# Side-chain replacements in a nanobody against glutamate racemase

A single tryptophan, carried on a loop, distinguishes this site on the glutamate racemase of a Patescibacteria group organism. The rest of the site spans helical and strand surfaces that mix hydrophobic and charged residues. All structures and binding outcomes described here were computed, and none was measured.

Target sequence: MVKEILKNISNRQIIYFGDTARLPYGTKGVDFVKKYSEKITQWLLDRGVKIIIIACHTSSALSGDYLKKQFQNVPIFDMITPTAEKISAFGFGRIGIIGTPGTIKSKAWENHLLKLNPRLEIYSLACPLLVPLVEQGWVDKKATKEIVKEYLSCFKDKKIEGLVLACTHYPMLEKVIKKVVGKKVKIINPAEILAKEVGKFLKENLEADYLPSSAKVTDGFQGNGYQIFFSDEPYNFKKISRMCFNKKIKPTILDPF

Starting nanobody: EVQLAESGGGLVEPGGSLRLSCAASGRTFGIKFMGWGRQAPGKQRELVATILSNGIILYVDSVKGRFTISRDNAKNTVYLQMNSLKPEDTAVYYCNAFSQRDVPPAEESWGQGTQVTVSS

Residues are numbered sequentially along each chain, without an antibody scheme. In the starting model, the nanobody's CDR2 and adjoining framework covered target W138, A143, E146 and E150, while CDR1 and CDR3 met target S124, P128, L129 and Y151. Each variant was built on, and compared with, the best design so far; replacements always refer to the nanobody.

## S53F/Y59F/F98M/E108L

S53F/Y59F/F98M/E108L was likely detrimental to binding, relative to the starting design. In CDR3, F98 had rested on target Y151 and E108 on P128, while CDR2 residues S53 and Y59 only grazed the target. The variant could not be placed reliably, so no replacement could be singled out.

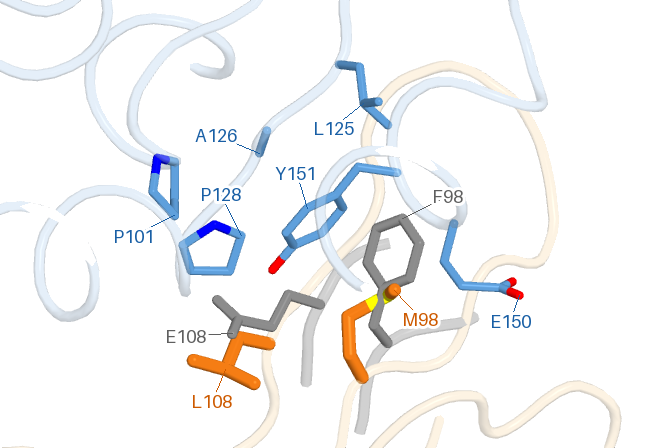
F98M and E108L near target L125, P128 and Y151, with old side chains gray, new ones orange and target residues blue. In every panel, a dashed line is a polar contact in that particular model; only those that persist from model to model count as bonds in the text.

## F33L/N54Y

The sequence containing F33L/N54Y was predicted to bind more loosely. F33, in CDR1, had lain against target L129 and Y151, with CDR2 residue N54 just reaching E146 and E150. No dependable pose emerged; either the lost ring or the bulky tyrosine could have been responsible.

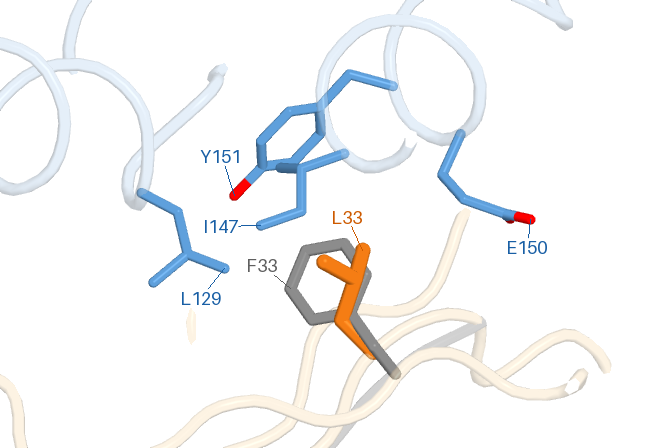
F33L beside target L129, I147, E150 and Y151.

## F33M/T50V

F33M/T50V was expected to leave the complex about as stable as before. M33 kept the contacts with target L129 and Y151 and also reached I147 and E150, while V50, in CDR2, met L129 more fully than threonine had. A long, flexible hydrophobe apparently could stand in for the ring here, but the starting design was retained.

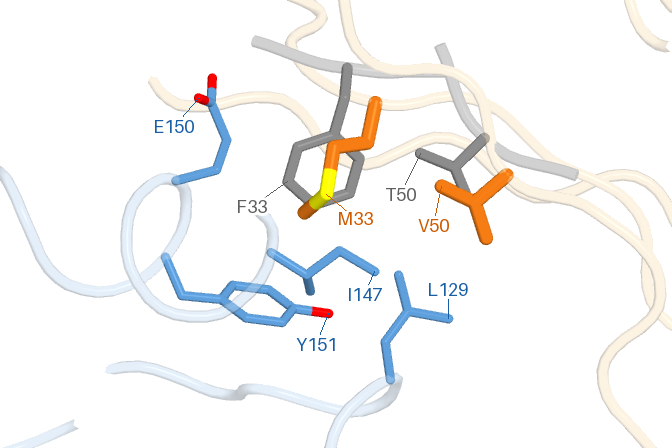
F33M and T50V with target L129, I147, E150 and Y151.

## S53P/I56K/V103S/P104R

S53P/I56K/V103S/P104R was likely very detrimental to binding. I56, in CDR2, had leaned on target E146, and P104, in CDR3, on S124. Lysine might have paired with the glutamate, but the model gave no trustworthy arrangement. Moving proline between loops may also have disturbed their shapes.

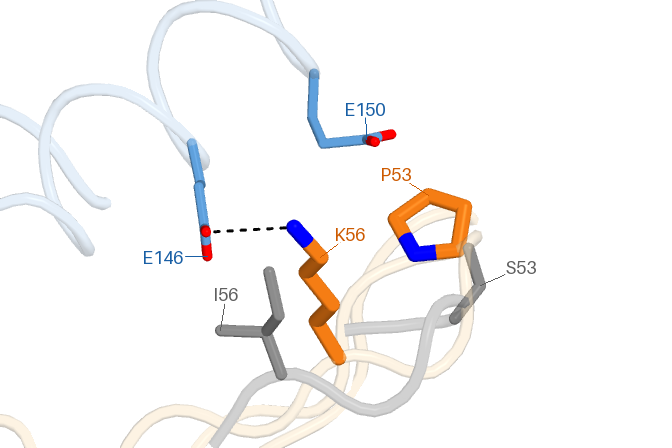
I56K and S53P near target E146 and E150.

## F33V/L58Y

The sequence containing F33V/L58Y was predicted to bind far more loosely, and its placement was uncertain. Valine shortened the side chain facing target L129 and Y151, while tyrosine enlarged the CDR2 residue lying against W138 and A143. A gap at one position and crowding at the other were both plausible.

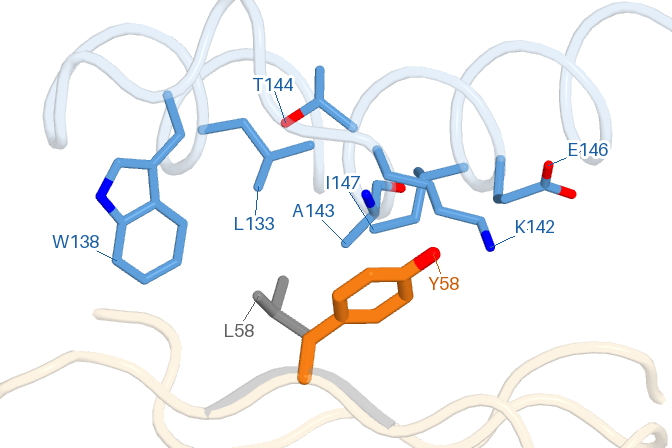
L58Y, laid onto the earlier design's pose, near target W138, K142 and A143.

## I56V/P105D

I56V/P105D was expected to strengthen the complex, and was carried forward. The smaller V56 touched target A143 as well as E146. In CDR3, D105 gave up proline's faint contact with S124, yet nanobody D102 formed a salt bridge with target K158 and V103 settled against F155. Removing proline may have let the loop rearrange, although the two replacements were not separated.

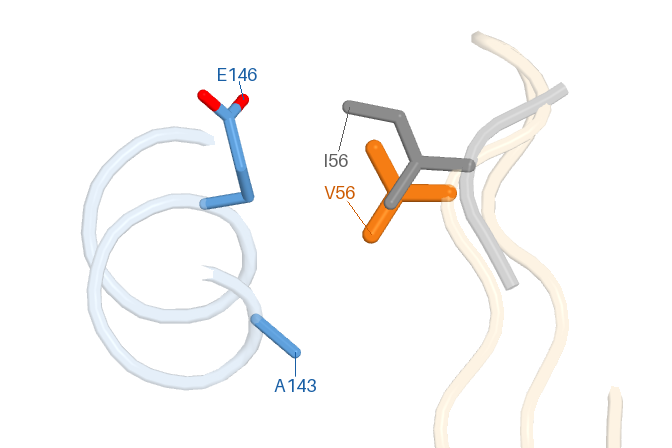
I56V against target A143 and E146.

## T50I/L58V

T50I/L58V, both in CDR2, was likely neutral for binding and was not kept. I50 made fuller contact with target L129, whereas V58 held W138 but lost A143. Nanobody Q100 also reached target L125, so gains and losses may have cancelled.

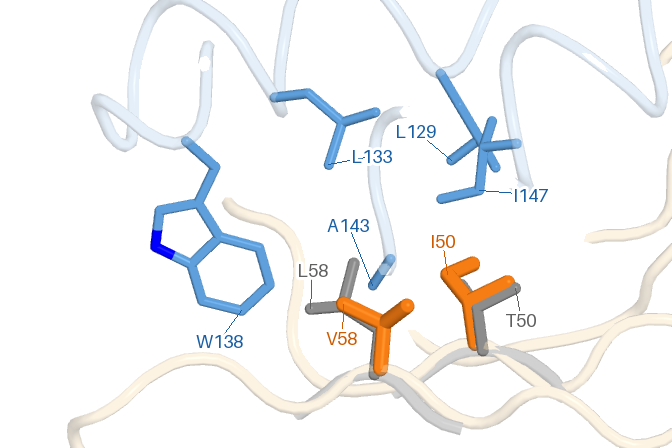
L58V and T50I near target L129, W138 and A143.

## L52V/F98M

The sequence containing L52V/F98M was predicted to bind more loosely. In CDR2, V52 retained target I147 and E150 but lost E146. M98 shifted to P128, leaving the L125 and Y151 surface that phenylalanine had covered. These losses apparently outweighed new contacts from nanobody F33 to target I147 and E150.

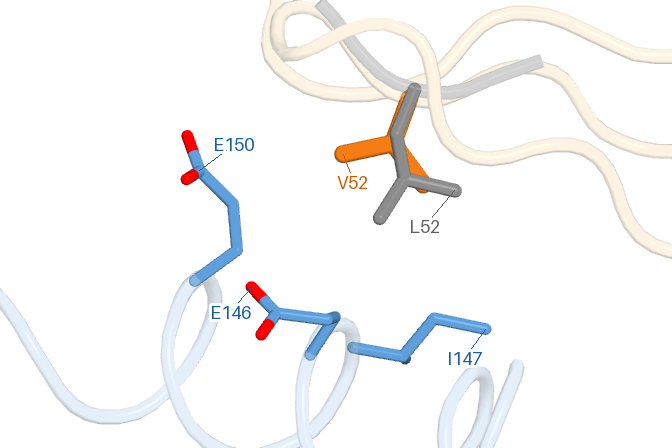
L52V beside target E146, I147 and E150.

## F29L/K32R/Q100A/E108F

F29L/K32R/Q100A/E108F was expected to strengthen the complex, and became the best design so far. In CDR1, K32 had scarcely reached target E150; R32 formed a salt bridge with it and a hydrogen bond to S153, as suits a guanidinium group with several donors. F108 extended the P128 contact to L129, placing a ring where a charge had faced hydrophobic surface. A100 largely withdrew from target C154, which nanobody F98 now touched, and position 29 stayed off the interface. The individual contributions were unresolved.

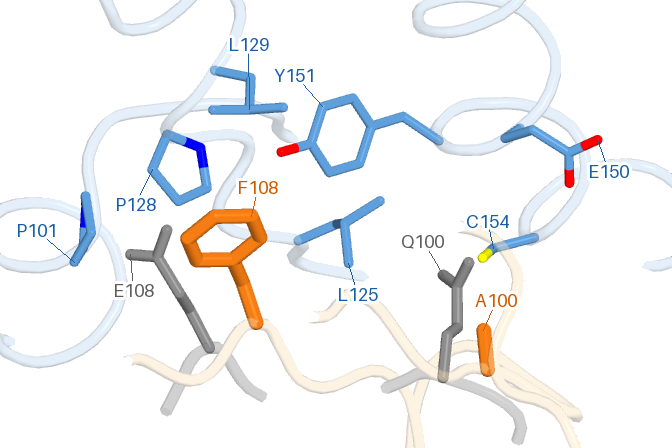
E108F and Q100A near target P128, L129 and C154.

## F33V/L52M

F33V/L52M was likely very detrimental to binding. F33 had spanned target L129, I147, E150 and Y151, whereas valine merely brushed L129. M52 exchanged I147 for E150, and the hydrogen bonds from nanobody R32 to target S153 and from N54 to E146 disappeared. Despite new contacts elsewhere, valine seemed too short for this patch, though it was never tested alone.

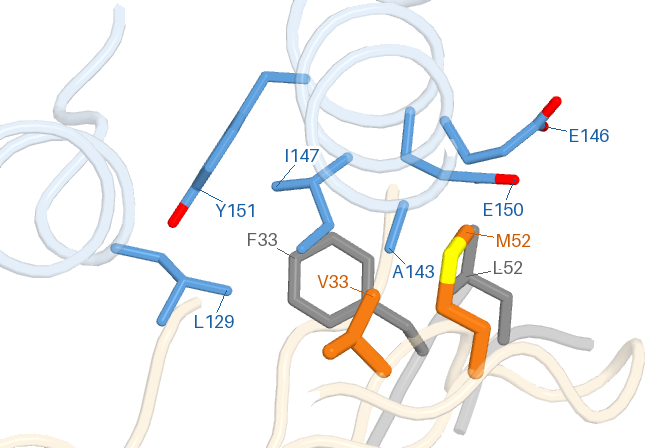
L52M and F33V among target L129, E146, I147, E150 and Y151.

## L58V/F98K/V103A/P104E

The sequence containing L58V/F98K/V103A/P104E was predicted to bind far more loosely, with no credible pose. F98 had covered target L125, Y151 and C154, and V103 had fitted among Y123, C154, F155 and K158. Because L58V had been tolerated earlier, suspicion fell on CDR3, particularly the charge at 98 and the truncation at 103.

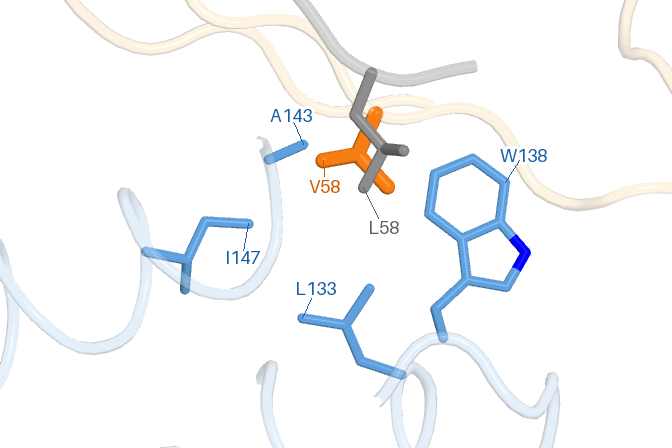
L58V near target W138 and A143.

## R32S/L52M/V56H/A106L

R32S/L52M/V56H/A106L was expected to weaken the complex greatly, and its geometry could not be established. Serine lacked the charge and reach that had linked R32 to target E150 and S153. The other replacements altered CDR2 residues lying on A143, E146 and I147 and enlarged a CDR3 residue near L125; any could have contributed.

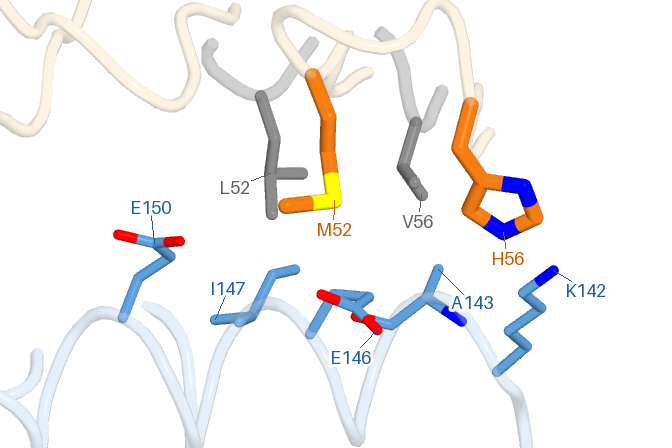
L52M and V56H near target A143, E146 and I147.

## G30D/P104S

G30D/P104S was likely beneficial for binding, and was carried forward. Neither D30, in CDR1, nor S104 touched the target consistently, and proline's marginal contact with K158 was lost. However, nanobody V103 gained a backbone-to-backbone hydrogen bond with target C154. The benefit was probably indirect, perhaps from a freer CDR3.

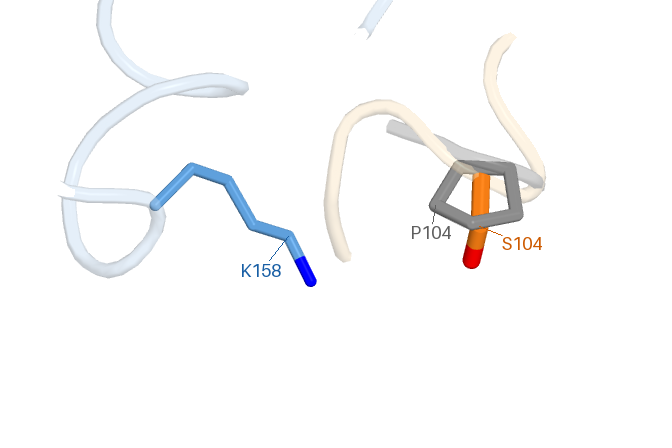
P104S near target K158.

## F33M/V103N

The sequence containing F33M/V103N was predicted to bind far more loosely. M33 lost only target E150. N103 hydrogen-bonded to the backbone of target S124 but lost F155, K158 and the backbone bond with C154; the salt bridge from nanobody D102 to K158 also vanished. Given the earlier tolerance of F33M, a polar amide in valine's hydrophobic niche was the likelier cause.

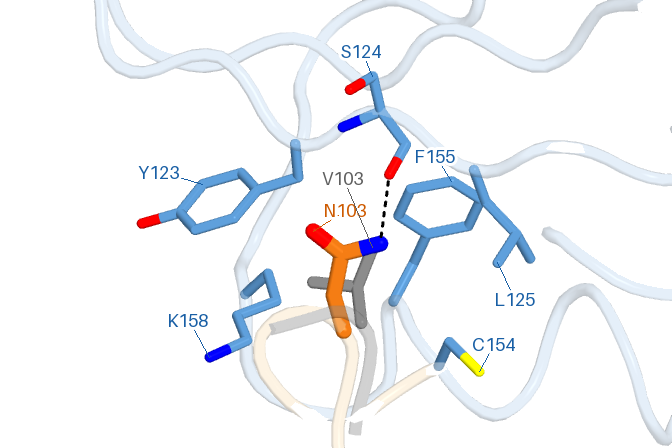
V103N among target Y123, S124, C154, F155 and K158.

## Y59K/F98L

Y59K/F98L was expected to weaken the complex. Position 59 remained peripheral to target W138, but L98 kept only Y151, losing L125 and C154. Leucine probably could not cover the same breadth as the aromatic ring.

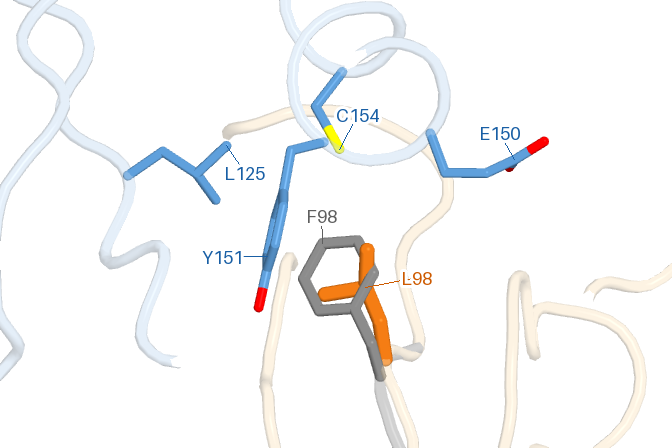
F98L beside target L125, Y151 and C154.

## What the predictions favored

The best design overall came from the G30D/P104S variant and carried F29L/G30D/K32R/I56V/Q100A/P104S/P105D/E108F. It was predicted to bind far better than the start, through a confidently modelled interface.

Final nanobody: EVQLAESGGGLVEPGGSLRLSCAASGRTLDIRFMGWGRQAPGKQRELVATILSNGVILYVDSVKGRFTISRDNAKNTVYLQMNSLKPEDTAVYYCNAFSARDVSDAEFSWGQGTQVTVSS

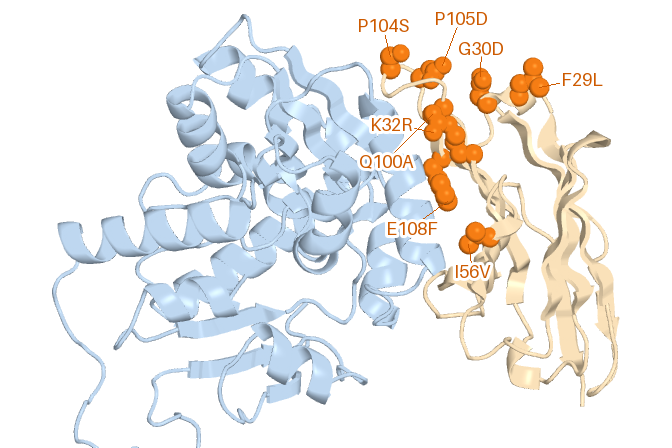
The final complex, with the target pale blue, the nanobody pale orange and side chains differing from the start as orange spheres.

The predictions favored a hydrophobic center: nanobody F33 over target L129, I147 and Y151, F98 over L125, Y151 and C154, and F108 against P128 and L129. Valine suited position 103, beside target Y123 and F155. Aliphatic L52, V56, L58 and V60 covered the stretch from W138 to I147. Polar partners completed the interface, with nanobody R32 engaging target E150 and S153, N54 meeting E146, and D102 pairing with K158. Both improvements that removed a CDR3 proline, at 104 or 105, brought new interactions nearby.

Although replacements were always tested in combination, the predictions argued against valine or leucine at 33, loss of the ring at 98, small or polar substitutes at 103, and loss of the arginine at 32. Extra hydrophobic contact at 50 brought no evident gain.